Designing a minibinder against SUS1

The target is the transcription and mRNA export factor SUS1 from Kickxellaceae.

Target sequence: MASETTGIREELLRRFIESGERERLQEILRSKLHTSGWQDRVKDKCQKTIHESDEAADKLTVDNIAEQVTPYARTIVPEDIKAEILEDIRAFIYRALPENDS

Starting binder sequence: VKIFFFLFYSNFGKMNEKEFEEVEKEIEKEVEEAEDDDGVSEEEKLEFIPEELLFQIFAAFFKKAANKAKKIAKEILKEIKKKKKKKKKKK

A model of the two together, with the target as the first chain:
């Protein structure tokens, strides 16, 4: 028989999705990234990376550019946005947990 | 295990994609080893599940941001290649 802890994990994830909390937090993240200018900064990094490569465009691949751009994209996410998302997820999980005897 | 999750959260913005995936795999391995350890009670296992799930969800949110950045790179690369090809033909 599967562990009760495995079933709890799957149920918590299902509740996170079905309650609409995942979608709510994804929209919050998207909106805050948009307001922060994140997408424009990522676009600028892509253009700069391609320009600095000095390779023929036919030789450049999406993977070559992405290797430099995706860490940058994560790095420039404002820390307050990361903290807000983290705490909202934590609050949902701990509220939804089956409680131990107190 | 909590120290490992804490280090992940503290260093999240400094990791590149490869380092991020390595940390993700190490966390999953540590949780699996703790669940298989016969010295870990069910009460201790319940302490791991909230943090493992938190890590999984948090990582997924920012994997979407990385995927969007990759899509942006794809679009920009296509536009630059198209412009270069047109310039060559006009000369």
């Amino acid at each position: 028989m599967a562990s009760e802890t495995t079933g709890i994990r799957e149920e918590l994830l299902r509740r996170f999705i079905e309650s609409g909390e995942r979608e709510r937090l994804q929209e919050i993240l998207r909106s805050k990234l948009h307001t922060s200018g994140w997408q424009d900064r990522v676009k600028d990094k892509c253009q700069k990376t391609i320009h600095e490569s000095d390779e023929a465009a036919d030789k450049l691949t999406v993977d070559n550019i992405a290797e430099q751009v995706t860490p940058y994209a994560r790095t420039i996410v404002p820390e307050d946005i990361k903290a807000e998302i983290l705490e909202d997820i934590r609050a949902f999980i701990y509220r939804a947990l089956p409680e131990n005897d107190s | 295990v909590k120290i490992f999750f804490f280090l992940f959260y503290s260093n999240f913005g400094k990791m590149n994609e490869k380092e991020f995936e390595e940390v993700e795999k190490e966390i999953e391995k540590e949780v699996e080893e703790a669940e298989d350890d016969d010295g870990v009670s069910e009460e201790e296992k319940l302490e791991f599940i909230p943090e493992e799930l938190l890590f999984q969800i948090f990582a997924a949110f920012f994997k979407k941001a990385a995927n969007k950045a990759k899509k942006i790179a794809k679009e920009i690369l296509k536009e630059i290649k198209k412009k270069k090809k047109k310039k060559k033909k006009k000369k």

Every structure and every shift in binding described here is computed, not measured.

Step 1. Does the binder with F12E, I57Y and I72Y show enhanced affinity over the starting design?

Result: No, predicted affinity is diminished, and the starting design remains the running best. Originally, binder F12 rests on target K82, I57 on target L13, F16 and I89, and I72 on target Q39, V42 and K43. The variant cannot be placed reliably, so its contacts are unknown. Bulky tyrosines may crowd the isoleucine sites, but no single change can be blamed.

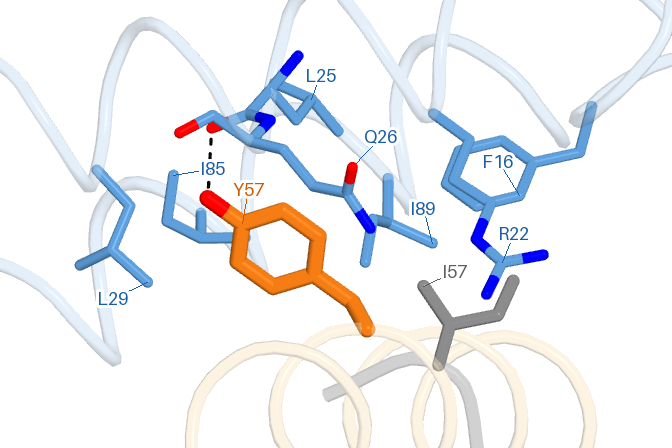
I57Y near target F16, L25 and I89, with the old side chain gray, the new one orange and target residues blue. Only one of the repeated predictions is pictured each time, with dashes for its possible hydrogen bonds; the discussion ignores those that don't recur across predictions.

Step 2. Do A69T and K74L together do anything to binding?

Result: Yes, they are predicted to strengthen it, and both are kept. In the binder's third helix, A69 only grazes the target, whereas T69 settles against target V42, A66 and V69. Its branched side chain plausibly fills spare room there. Binder position 74 touches target V62 as either lysine or leucine. This step alone cannot divide the credit.

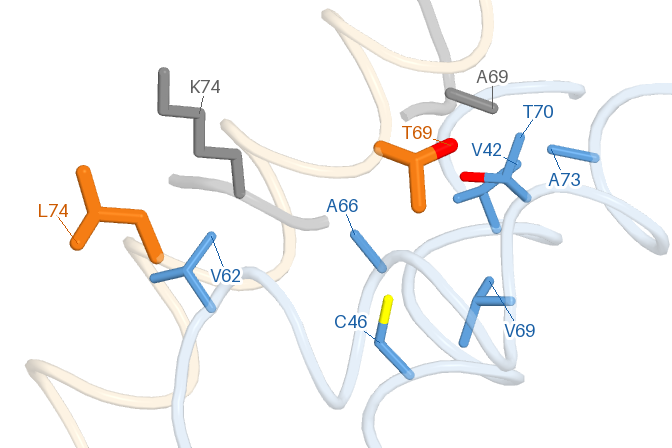
A69T and K74L with target V42, V62, A66 and V69.

Step 3. Would I49W, A66H and I76R tighten or loosen the grip on the target?

Result: Loosen it, by prediction, so all are dropped. Beforehand, binder I49 lies against target R9, L12 and I93, A66 skims target T70 and R74, and I76 meets target K43, C46, Q47 and I50. The variant has no dependable modelled position. Crowding could be responsible, as could an arginine beside the positive target K43.

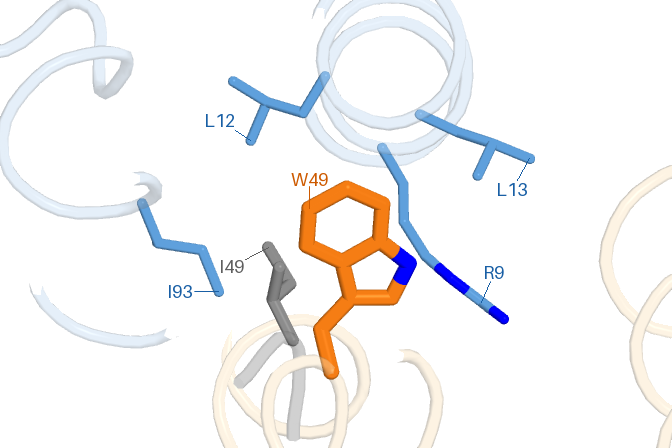
I49W with target R9, L12, L13 and I93.

Step 4. Would the K64Y variant bind more weakly than the running best, or more strongly?

Result: More strongly, the prediction says, and K64Y is kept. Binder K64 has no lasting contact in the running best, while Y64 lies against target R30 and W38. An aromatic ring can cover both an arginine and a tryptophan, and it removes a positive charge near R30, which may explain the gain. Elsewhere, binder L53 picks up target F92.

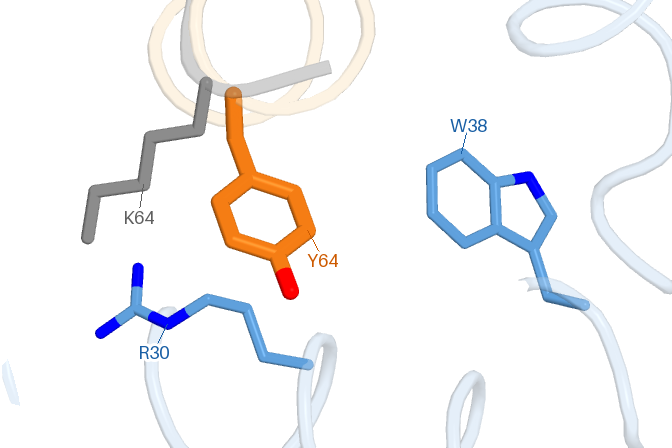
K64Y with target R30 and W38.

Step 5. Should I expect L54F, A65I and E79W to boost binding?

Result: Yes, a boost is predicted, and all three are carried forward. Binder F54 retains the leucine's contacts with target L86 and I89 and trades I85 for K82. Binder A65 touches target W38, while the larger I65 reaches target A73 and R74. W79 merely brushes target Q47, where the glutamate had no stable partner. Binder Y9 also gains a backbone hydrogen bond with target K82. Fuller nonpolar packing at 54 and 65 is a plausible cause, though neither is tested alone.

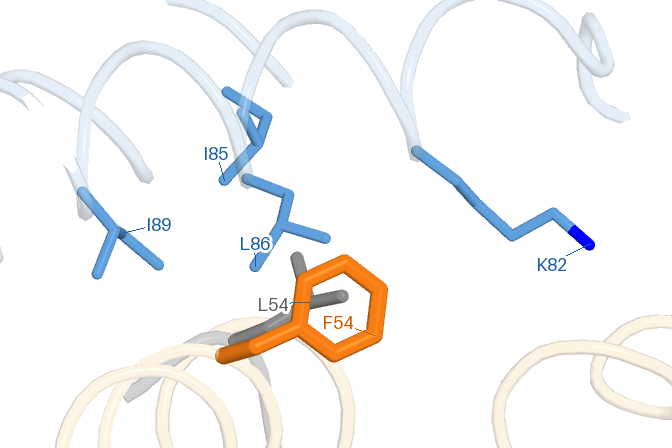
L54F with target K82, I85, L86 and I89.

Step 6. Is F61L favourable or unfavourable for binding?

Result: Neither; it looks neutral in the prediction and is not adopted here. Binder F61 covers target L29, L33 and V77, while leucine holds only L29. This greasy patch seems not to need an aromatic ring.

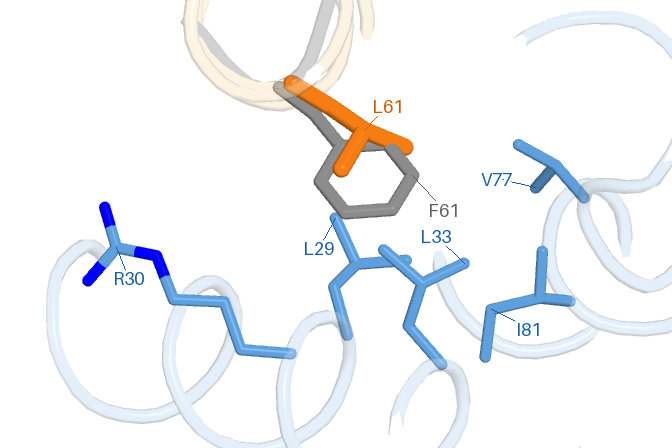
F61L with target L29, L33 and V77.

Step 7. Does the variant with P50A, F61L and F62H show enhanced affinity over the running best?

Result: Yes, predicted affinity is enhanced, and all three are kept. Binder P50 presses on target R90 and I93, which alanine touches only lightly. L61 meets target L29 and V77, giving up the phenylalanine's contact with L33. H62 preserves the packing and backbone hydrogen bond that F62 makes with target R74, and adds a further hydrogen bond to it. Elsewhere, binder Y9 bonds to the backbone of target A83, and binder L46 reaches target I93 and L97.

Since F61L alone is neutral, the gain probably involves the other changes. Histidine offers a ring with polar atoms, and replacing proline may relax the third helix.

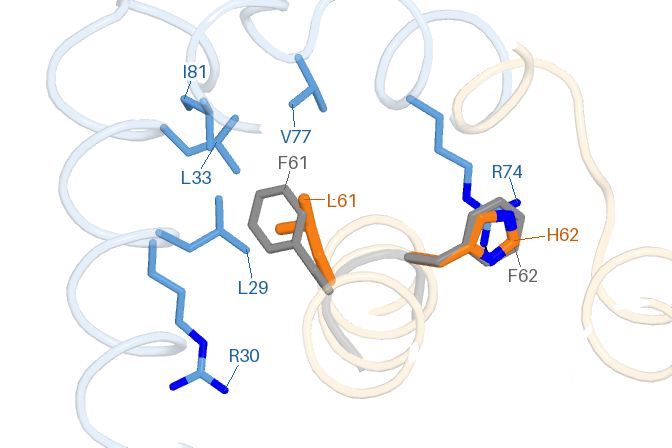
F61L and F62H with target L29, R74 and V77.

Step 8. Does E32K do anything to binding at all?

Result: Not really; it is computed to be neutral and is set aside. In the binder's second helix, E32 hardly reaches target R9. K32 lies against it, bringing like charges together, while binder E28 forms a salt bridge with the same arginine. These effects may cancel.

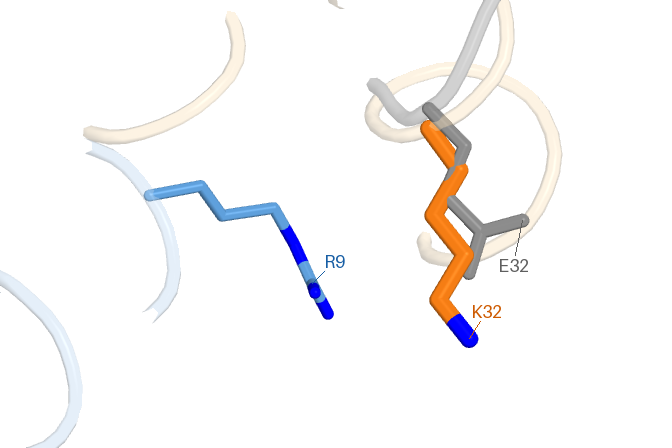
E32K with target R9.

Step 9. Would G13P, E43A and E51L tighten or loosen the grip?

Result: The predicted grip loosens, and none is kept. In the binder's first helix, G13 skims target P71, R74 and T75, and proline sits more firmly on R74 and T75. However, binder Y9 loses its hydrogen bonds with target K82 and A83. E43A gives up a faint contact with target Y94, and binder position 51 has no steady partner either way. Proline may distort the first helix, though this step does not isolate it.

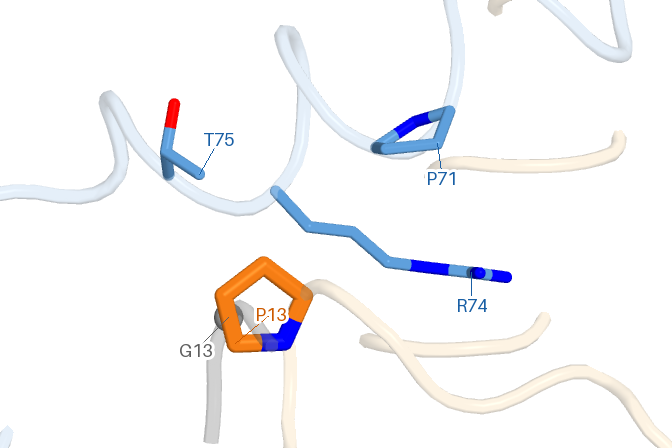
G13P with target P71, R74 and T75.

Step 10. Would the I80Y variant bind more weakly than the running best, or more strongly?

Result: Probably neither; the predictions are roughly equal, so I80 stays. Near the far end of the binder's third helix, isoleucine touches target I50, and tyrosine extends to target A57 as well. The site seems to have room for a ring without rewarding it.

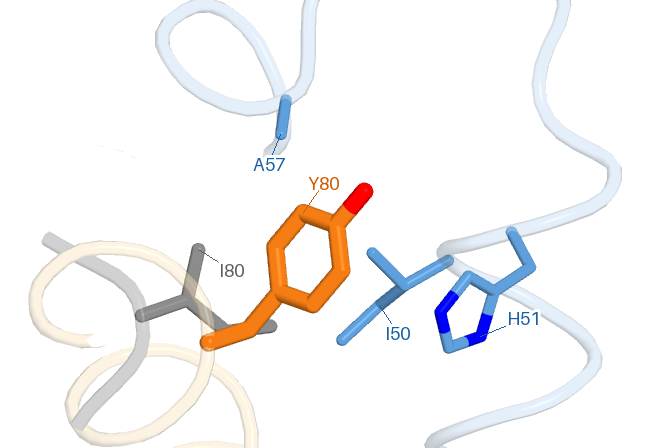
I80Y with target I50 and A57.

Step 11. Should I expect E52I, L53F and I65Y to boost binding?

Result: No, expect a large decline in predicted binding; all are discarded. Binder E52 forms a salt bridge with target R9, which isoleucine cannot replace. F53 stays among target L13, F16, I89 and I93, gaining L12 but losing F92. Y65 keeps target W38 and R74 and exchanges A73 for L33 and V77, while binder L61 loses V77. The missing charge pair and crowding by the rings are both plausible causes, and their shares are unknown.

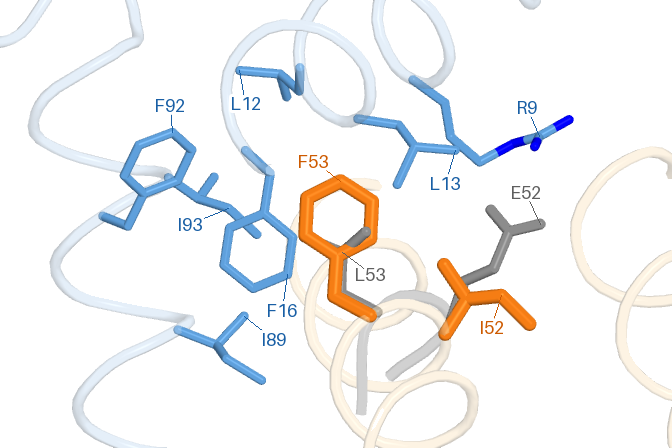
E52I and L53F with target R9, L13, F16, F92 and I93.

Step 12. Is L53M favourable or unfavourable for binding?

Result: Neither, as modelled, so L53 stays. Methionine keeps the leucine's contacts with target L13, F16, I89, F92 and I93 and adds L12. Meanwhile, binder F54 loses target I89 and binder F58 loses target I81. A flexible nonpolar chain appears to suit this pocket about as well as leucine.

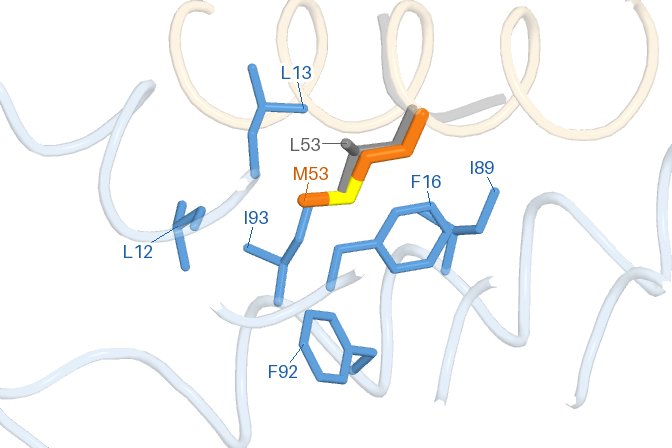
L53M with target L12, L13, F16, I89, F92 and I93.

Step 13. Does combining E32K, L53M and I80Y enhance affinity over the running best?

Result: No, predicted affinity is comparable, and the set is not adopted. Binder K32 again moves up against target R9, and M53 adds target L12. Y80 keeps target I50 and now forms a hydrogen bond with target D54. Changes that are neutral separately remain so together, despite the new bond.

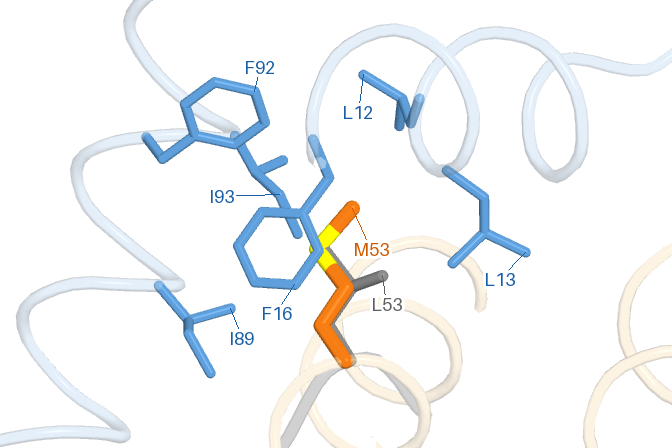
L53M with target L12, L13, F16 and F92.

Step 14. Do L53M, I76V and K88F do anything to binding?

Result: Not really; the prediction is neutral, and none is kept. Binder M53 again adds target L12. V76 touches target K43, C46 and Q47 just as isoleucine does, so a smaller branched side chain seems sufficient. Binder position 88 makes no lasting contact as lysine or phenylalanine.

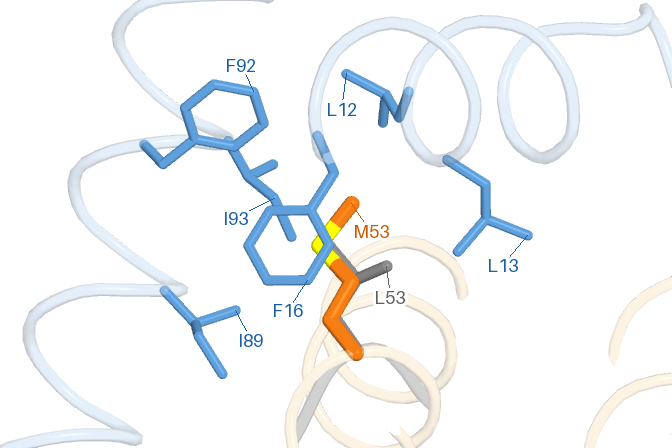
L53M with target L12, F16, I89 and I93.

Step 15. Would I57V tighten or loosen the grip?

Result: Neither, according to the prediction, so I57 stays. Binder I57 rests on target F16, R22 and Q26. Valine keeps F16 and Q26 and exchanges R22 for L25 and L29, apparently finding equivalent packing nearby.

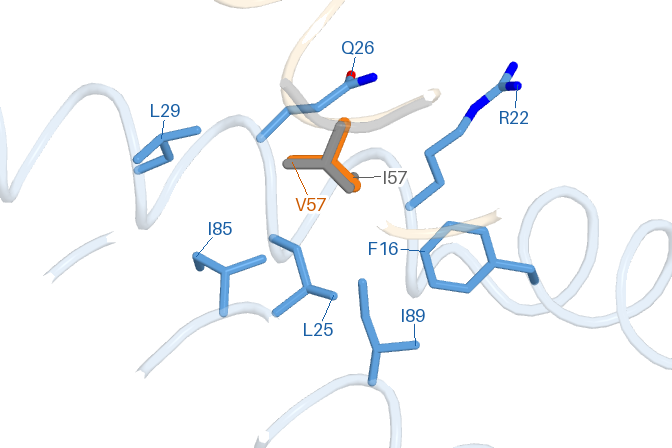
I57V with target F16, R22, L25, Q26 and L29.

Step 16. Would the I80V variant bind more weakly than the running best, or more strongly?

Result: Probably neither; computed binding is about equal, and the change is left out. Valine touches target I50 as isoleucine does. With tyrosine also tolerated, binder position 80 appears fairly indifferent to size.

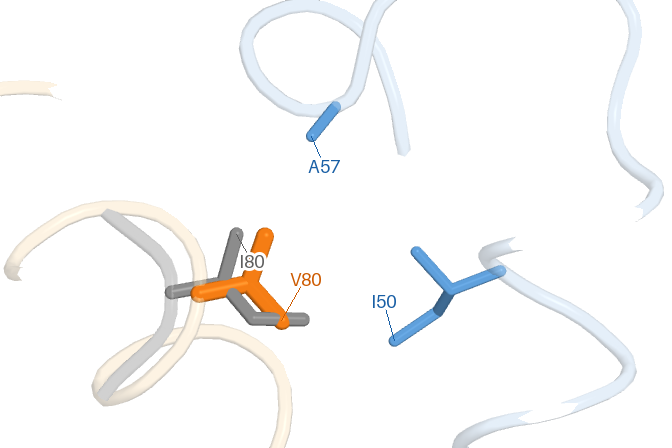
I80V with target I50 and A57.

Step 17. Should I expect L74K to boost binding?

Result: No, expect no change in predicted binding; L74 stays. Restoring the binder's original lysine preserves the contact with target V62, presumably through its hydrocarbon stem. This suggests that A69T supplied the gain in step 2, although the surrounding design has since changed.

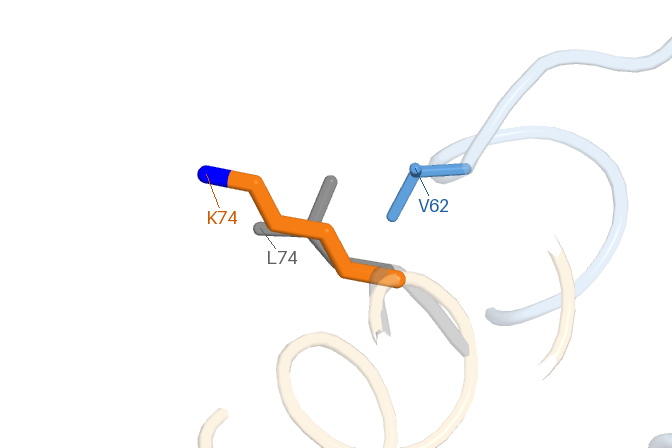
L74K with target V62.

Step 18. Are G13P and L53M together favourable or unfavourable for binding?

Result: Unfavourable in the prediction, so both are dropped. Binder M53 adds target L12 as before, and P13 again presses on target R74 and T75, which glycine only skims. As in step 9, binder Y9 loses its hydrogen bonds with target K82 and A83. Because L53M alone is neutral, proline is the likely cause. It has no backbone NH to donate to a helix and may shift nearby Y9.

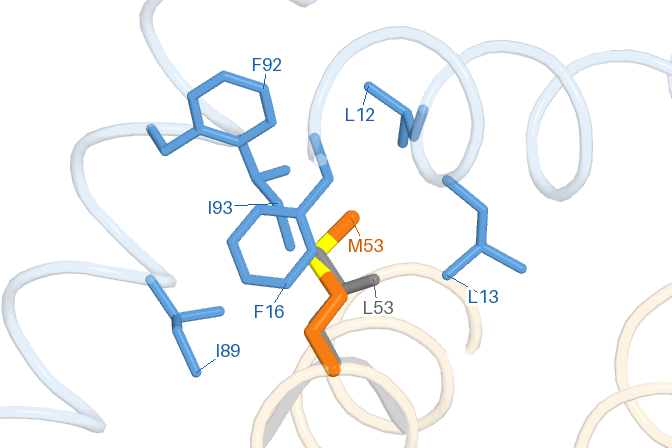
L53M with target L13, F16, I89 and F92.

The best design overall is the one from step 7, carrying P50A, L54F, F61L, F62H, K64Y, A65I, A69T, K74L and E79W. It is predicted to bind far better than the starting design, with a confidently modelled interface.

Final binder sequence: VKIFFFLFYSNFGKMNEKEFEEVEKEIEKEVEEAEDDDGVSEEEKLEFIAEELFFQIFAALHKYIANKTKKIALEILKWIKKKKKKKKKKK

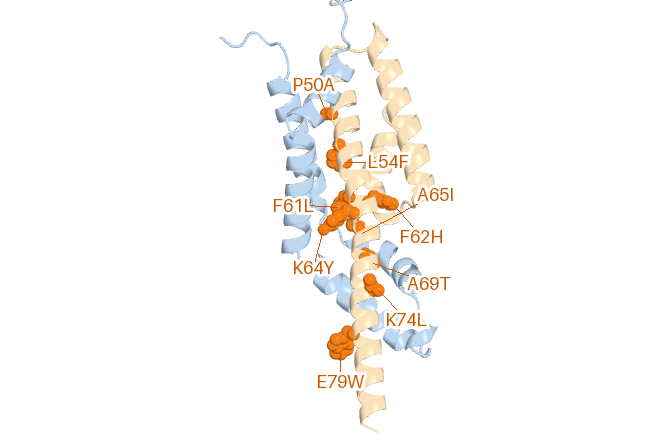
The whole final complex, with the target pale blue, the binder pale orange and side chains that differ from the start as orange spheres.

The predictions favor a long binder helix that lays nonpolar side chains along the target. Binder position 53 suits leucine or methionine against target L13, F16, I89 and F92, with F54 and F58 covering the region around target K82, I85 and L86. Position 57 takes isoleucine or valine, and 61 leucine or phenylalanine. Further along, the favored choices are tyrosine at 64 by target R30 and threonine at 69 by target V42 and V69. Isoleucine at 65, part of a successful set, sits by target W38 and A73. Binder I72, I76 and L77 continue the strip, while 74 and 80 are permissive.

The favored design also has polar anchors: binder E52, E47 and E17 pair with target R9, R90 and R74, binder K70 pairs with target D63, and binder H62 and Y9 hydrogen-bond to target R74 and to K82 and A83, respectively.

The predictions argue against proline at binder position 13. More tentatively, since these changes come only in groups, they discourage removing the E52 salt bridge, putting arginine at 76, or placing large rings at 49, 53, 57, 65, 66 and 72. Extra contacts alone do not reliably improve predicted binding.